The site on this DUF3168 domain-containing protein mixes acidic side chains with exposed hydrophobic ones, spread over helices, strands and loops. A binder must cover the greasy surface without stranding charges away from water. All structures and binding effects here are computed; none has been measured.

Target: MTYKQLTTEITNILQSHAMINTVRFATPVEWLNWDDQPIYPLASFAINSGGYNIGREQVFNIQIWFLDKSGVESEFETEVTSDMHSIAADIISKLRNGYNPYTIDPQISWTAITEKFEDYLSGVQLTFNISLVSDFDACSIPEPTYLTTEFEDNLITEDNINIIYE

Starting minibinder: QLFLSDMQRRRARRYARRLARDFASGSIDPRSAFYQAFRSMKNKSEEEKAEFLELFARDFLEELARQ

Folding the sequences together gives this model.
Amino acid sequence: MTYKQLTTEITNILQSHAMINTVRFATPVEWLNWDDQPIYPLASFAINSGGYNIGREQVFNIQIWFLDKSGVESEFETEVTSDMHSIAADIISKLRNGYNPYTIDPQISWTAITEKFEDYLSGVQLTFNISLVSDFDACSIPEPTYLTTEFEDNLITEDNINIIYE
Amino acid sequence: QLFLSDMQRRRARRYARRLARDFASGSIDPRSAFYQAFRSMKNKSEEEKAEFLELFARDFLEELARQ
């Protein structure tokens, strides 16, 4: 599994959750500066670092944020954090599926996010490692793969916003 | 009949109350409040949208009356 395949896999798993409306491969500091406004609840993720272990094992350090708007009210912050914690648990369960080509840490910690960032967001942040075993022999690196098989547009699948019922 | 999950229903009520307070304070107009709330429903069924609208409108008006 390549770095790009891993980012696509995490994106697909996050997009599969009925409550997650926007998925971004970026940190909140980054995507909060983008012009396009996300649709909450949002999940975003980053791959912070990677390593090569014995036995052709690769390890990736992953951060995932689950965020929704709470405003400044303490009761809304608690409700949003609790709901995002539940979404995070659902995603961890999907990542631990025994048919996946990778494994994740047996223990995953989370951090509460309250009233952070310009948009008054609340939720949870996960940090954990993903491990996978490569079939590569590190001493026999193959020729670059032939990548020219297809072109796919895009994640720009949204269109103009339709009229909302009143 | 209920089409929304409990989490979706909590979210609808929370958005209604938050946006009603913002509207009462002059921070937002009514069209913008509805737009912000309903963005998340664009890909939902007509039944889910209808339940969301009912919950949102009820709690928005109730909260606005308290302001």

Each round mutates the parent sequence, the best binder so far.

## Round 1: Arg18

The mutation p.Arg18Ile replaces a first-helix arginine lying against target Lys69 and Phe76. The modelled interface improves, and this becomes the parent sequence. Ile18 keeps both contacts and adds target Ser70 and Gly71, while binder Arg14 gains a hydrogen bond to the Lys69 backbone. A compact hydrophobe probably fits better here and spares Lys69 a positive neighbour.

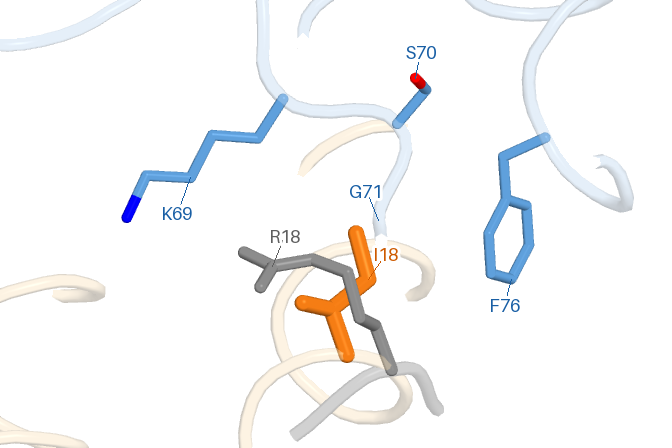
Close-up of p.Arg18Ile with target Lys69, Ser70, Gly71 and Phe76 (old side chain gray, new orange, target blue). In every panel, a dashed line is a polar contact in that particular model; the discussion ignores those that don't recur across predictions.

## Round 2: Ala16

In p.Ala16Gly, a first-helix residue without steady target contact loses its methyl group. Predicted affinity is essentially unchanged. Glycine makes no lasting contact either, and Ala16 stays.

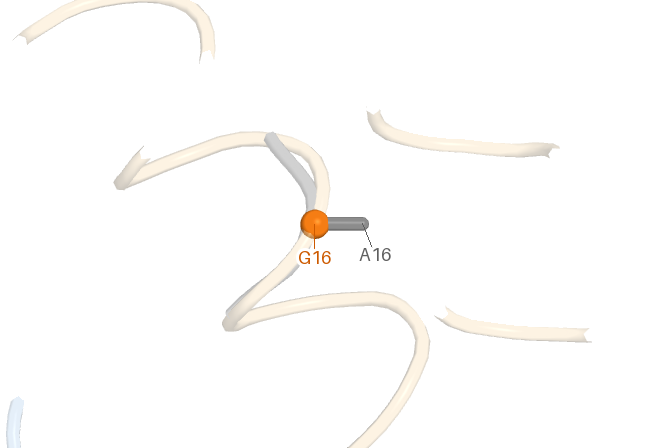
Close-up of p.Ala16Gly, with no target residue near enough to draw.

## Round 3: Arg10 and Gln36

Next comes p.Arg10Ala/p.Gln36Leu. Arg10 rests on target Glu79 and pairs with Asp83; second-helix Gln36 hydrogen-bonds to target Lys69. The modelled interaction gets much weaker. Ala10 only grazes Glu79 and Leu36 has no steady partner, so either lost polar link could be responsible.

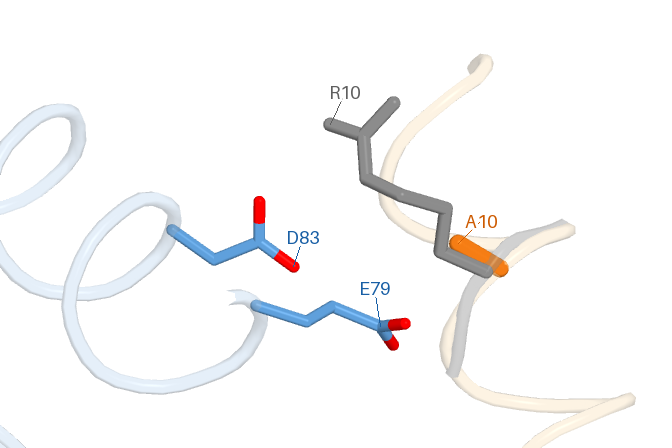
Close-up of p.Arg10Ala with target Glu79 and Asp83.

## Round 4: Leu19 and Arg21

With p.Leu19Tyr/p.Arg21Lys, the first helix changes at a leucine lacking steady contact and an arginine paired with target Glu75. Predicted binding holds level, and the parent sequence stays. Tyr19 hydrogen-bonds to target Lys69 and Lys21 pairs with Glu73. Binder Arg11 and Gln36 lose their polar contacts, perhaps offsetting the gain.

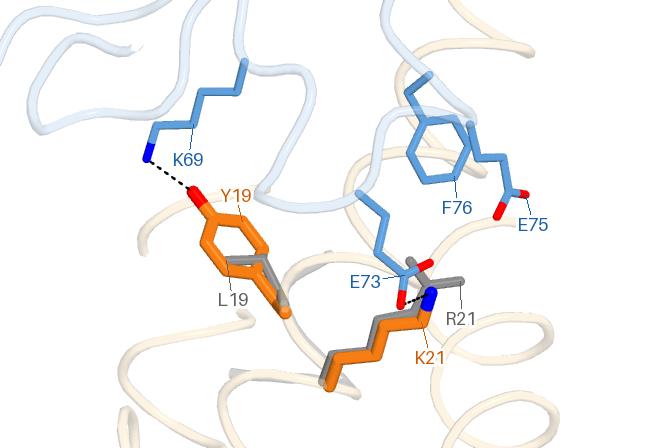
Close-up of p.Leu19Tyr/p.Arg21Lys with target Lys69, Glu73, Glu75 and Phe76.

## Round 5: Arg39

On the second helix, p.Arg39Phe removes an arginine that touches target Ile39 and hydrogen-bonds to the backbone of Gln37 and Pro38. The modelled interface scarcely changes, and the mutation is not kept. Phe39 retains only the Ile39 contact, suggesting those hydrogen bonds add little.

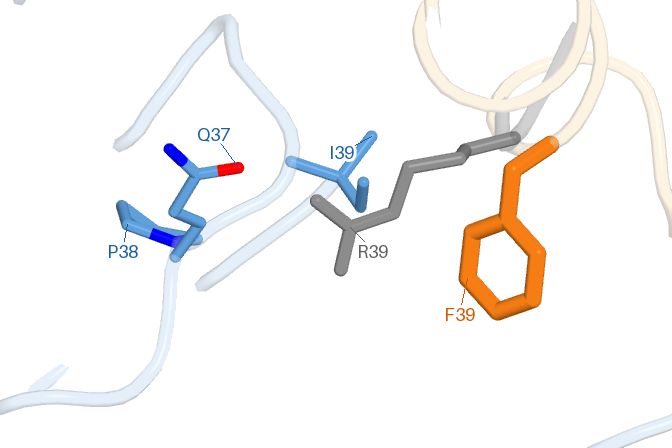
Close-up of p.Arg39Phe with target Gln37, Pro38 and Ile39.

## Round 6: Met7 and Tyr15

The pair p.Met7Ile/p.Tyr15Trp alters two first-helix contacts: Met7 with target Met19, Asp83 and Ile87, and Tyr15 with Asp68 and Lys69. Predicted affinity decreases. Trp15 preserves the hydrogen bond to Asp68 and adds target Tyr40, but Ile7 misses Ile87. Shorter reach may explain the loss, though the bulkier ring could contribute.

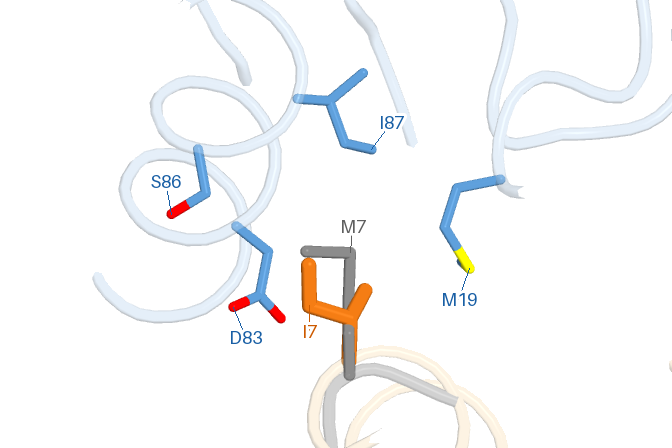
Close-up of p.Met7Ile with target Met19, Asp83, Ser86 and Ile87.

## Round 7: Arg14 and Arg21

Both charges survive in p.Arg14Lys/p.Arg21Lys. Arg14 bridges target Asp68 and Glu79, bonds to the Lys69 backbone and lies on Phe76 and Val80; Arg21 pairs with Glu75. The modelled interface deteriorates. Lys21 retains its partner, whereas Lys14 loses Glu79, probably because one ammonium group cannot span the acids as guanidinium does.

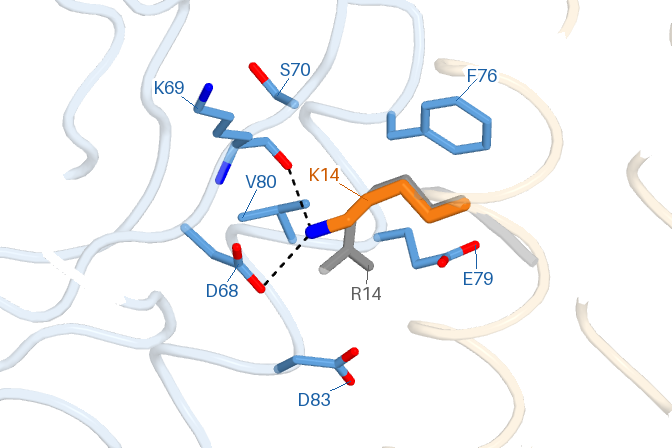
Close-up of p.Arg14Lys with target Asp68, Lys69, Phe76, Glu79 and Val80.

## Round 8: Arg14 and Arg21

The same acid-paired arginines become an aromatic and an acid in p.Arg14Trp/p.Arg21Glu. This is predicted to impair binding severely. No reliable pose emerges, so contacts cannot explain it, though stripping positive charge from an acidic patch is a plausible cause.

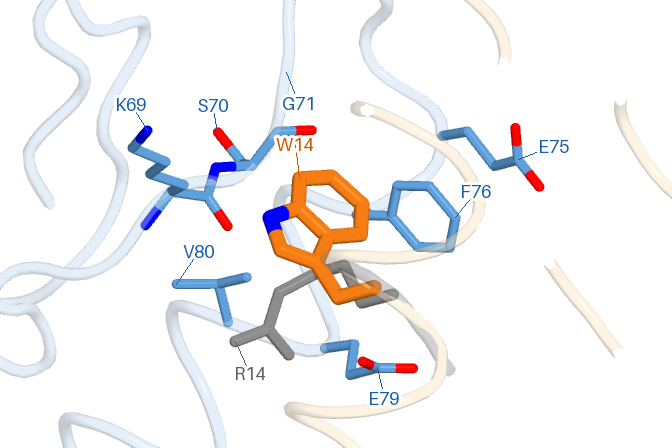
Close-up of p.Arg14Trp, laid onto the earlier design's pose, with target Lys69, Phe76, Glu79 and Val80.

## Round 9: Met7

Alone, p.Met7Ser shortens the side chain covering target Met19, Asp83 and Ile87. The modelled interaction gets weaker. Ser7 merely brushes Met19 and Asp83, presumably leaving hydrophobic surface uncovered.

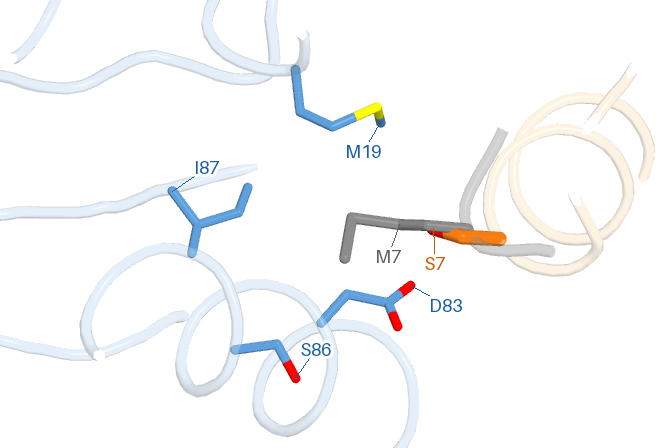
Close-up of p.Met7Ser with target Met19, Asp83 and Ile87.

## Round 10: Arg11

The mutation p.Arg11Leu replaces a first-helix residue that touches target Pro41, pairs with Asp68 and bonds to the Tyr40 backbone. Predicted affinity stays about the same, and Arg11 remains. Leu11 keeps only Pro41, so the polar links appear dispensable.

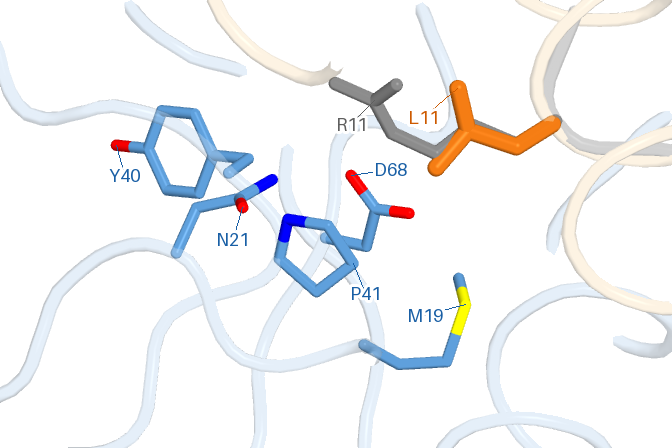
Close-up of p.Arg11Leu with target Tyr40, Pro41 and Asp68.

## Round 11: Arg14 and Arg39

In p.Arg14Phe/p.Arg39Phe, rings replace the arginines bridging target Asp68 and Glu79 and bonding to the backbone beside target Ile39. The modelled interface deteriorates sharply. Phe14 touches target Phe76, Glu79 and Val80 but forms no polar bonds. Since p.Arg39Phe alone is neutral, losing Arg14 is the likely cause.

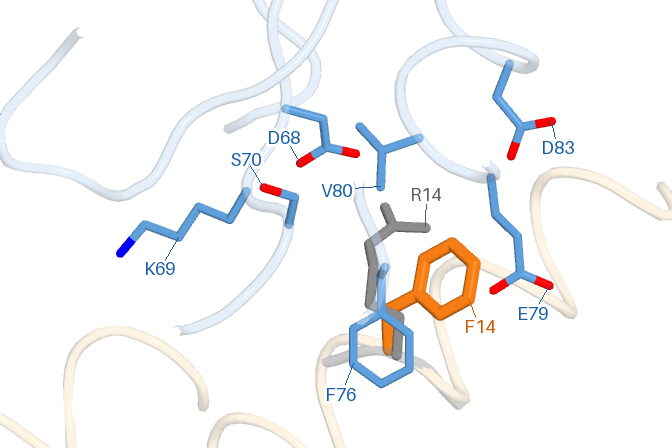
Close-up of p.Arg14Phe with target Asp68, Phe76, Glu79 and Val80.

## Round 12: Met7 and Ile18

With p.Met7Arg/p.Ile18His, polar residues replace the hydrophobes on target Met19 and Ile87 and on the Lys69–Gly71 stretch. Predicted affinity decreases steeply. The binder finds no dependable placement, so the contacts give no explanation and neither mutation can be singled out.

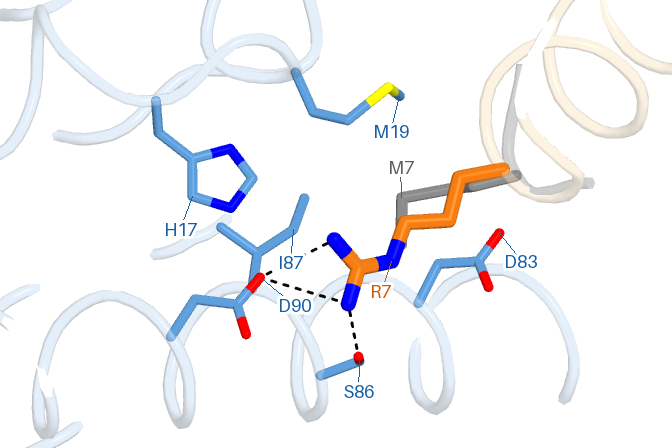
Close-up of p.Met7Arg with target Met19, Asp83, Ile87 and Asp90.

## Round 13: Leu19 and Phe38

The pair p.Leu19Tyr/p.Phe38Ala changes one residue in each helix, neither in steady contact with the target. It is predicted to improve binding, and both mutations join the parent sequence. Tyr19 hydrogen-bonds to target Lys69, while Ala38 makes no lasting contact. Binder Ser40 and Lys42 gain target Asn21 and Ile39 respectively, as binder Arg11 and Gln36 lose polar links. Tyr19 brought no net gain alongside Lys21, so credit belongs to the pair; removing Phe38 might let the helices settle differently.

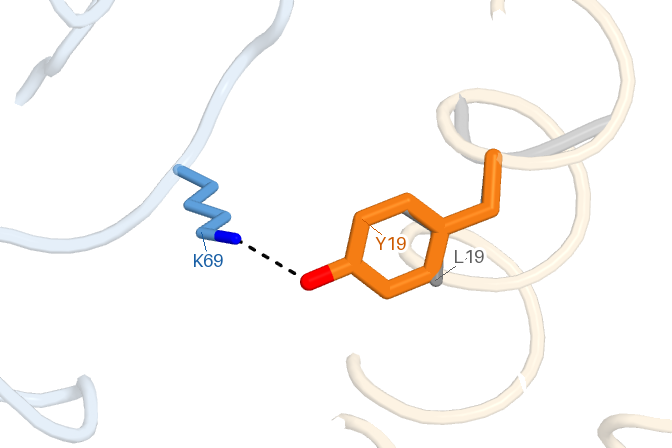
Close-up of p.Leu19Tyr with target Lys69.

## Round 14: Arg10 and Arg17

In p.Arg10Leu/p.Arg17Phe, the first helix gives up arginines paired with target Asp83 and Glu75, respectively. The modelled interaction gets weaker. Leu10 hardly reaches target Glu79, Phe17 keeps only the existing Phe76 contact, and binder Tyr19 releases Lys69. Nonpolar contact apparently cannot repay the lost salt bridges.

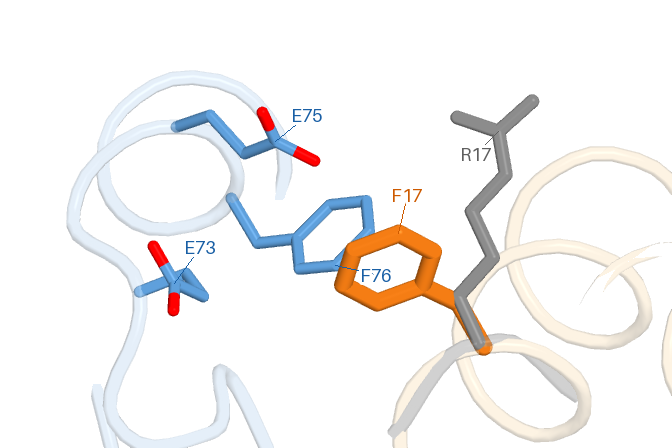
Close-up of p.Arg17Phe with target Glu73, Glu75 and Phe76.

## Round 15: Arg14 and Tyr15

The mutations p.Arg14Lys/p.Tyr15Phe alter the bridge between target Asp68 and Glu79 and remove a hydroxyl bonded to Asp68. Predicted affinity decreases greatly. Lys14 again misses Glu79, and Phe15 barely meets Asp68 or Lys69. The drop exceeds that in round 7, hinting that the hydroxyl matters, although the background differs.

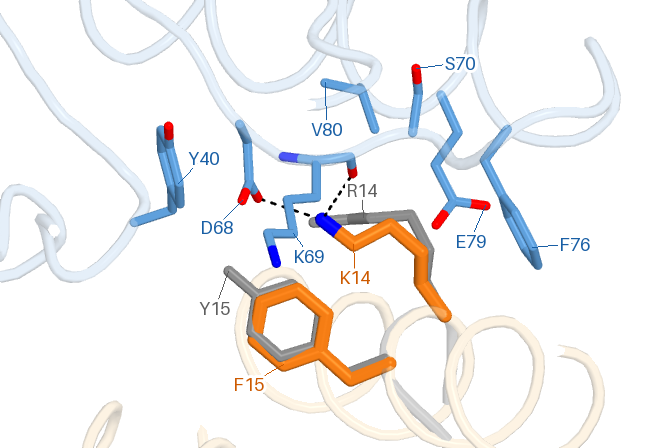
Close-up of p.Arg14Lys/p.Tyr15Phe with target Asp68, Lys69, Phe76 and Glu79.

## Round 16: Ile18

By itself, p.Ile18Trp enlarges the residue nestled against target Lys69, Ser70, Gly71 and Phe76. The modelled interface deteriorates markedly. Trp18 loses Ser70 and Phe76, and binder Arg14 leaves the Lys69 backbone while gaining Asp83. The indole seems too bulky for this niche.

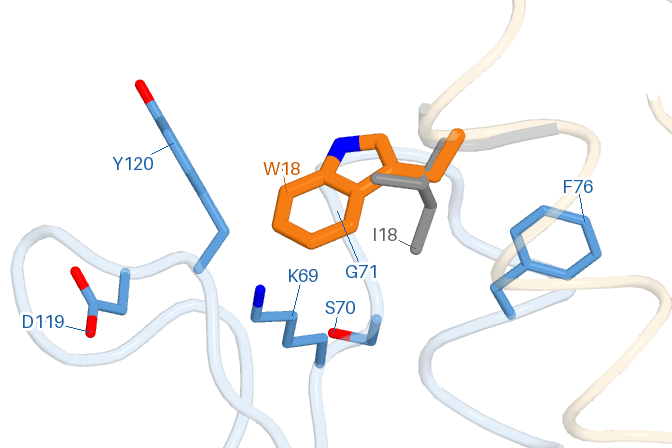
Close-up of p.Ile18Trp with target Lys69, Ser70, Gly71 and Phe76.

## Round 17: Met7 and Ile18

In p.Met7Asp/p.Ile18Val, an acid replaces the methionine on target Met19, Asp83 and Ile87, and the isoleucine beside target Lys69 and Phe76 shrinks. The modelled interaction gets far weaker. Asp7 sits near the like-charged Asp83, and Val18 loses Lys69 and Ser70. Repulsion and looser packing probably both contribute.

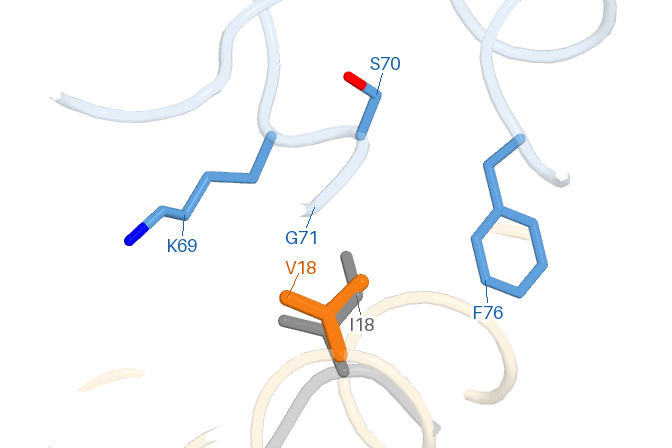
Close-up of p.Ile18Val with target Lys69, Ser70, Gly71 and Phe76.

## What the target wants

The best design, from round 13, carries p.Arg18Ile/p.Leu19Tyr/p.Phe38Ala. Its interface is confidently modelled, and its predicted binding is far better than at the start.

Final minibinder: QLFLSDMQRRRARRYARIYARDFASGSIDPRSAFYQAARSMKNKSEEEKAEFLELFARDFLEELARQ

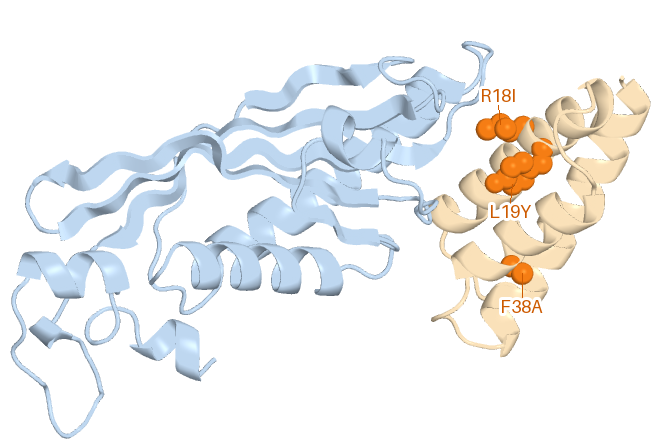
The final complex, target pale blue and binder pale orange, with side chains differing from the start as orange spheres.

The predictions favor a first helix that alternates positive charge with well-fitted hydrophobes. Binder Arg14 is central, joining target Asp68 and Glu79, with support from Arg10 at Asp83 and Arg17 and Arg21 at Glu73 and Glu75. Position 7 suits a long nonpolar methionine reaching target Met19 and Ile87, and position 18 an isoleucine between target Lys69 and Phe76. Binder Tyr15 offers a hydrogen bond to Asp68, and Tyr19, favored together with Ala38, offers one to Lys69. Positions 11, 16 and 39 tolerate the substitutions tried.

The models argue against small or charged residues at position 7, a bulky ring at 18, and replacing Arg14, even with lysine. They also disfavor stripping the supporting arginines of their charge, although that evidence comes only from paired mutations.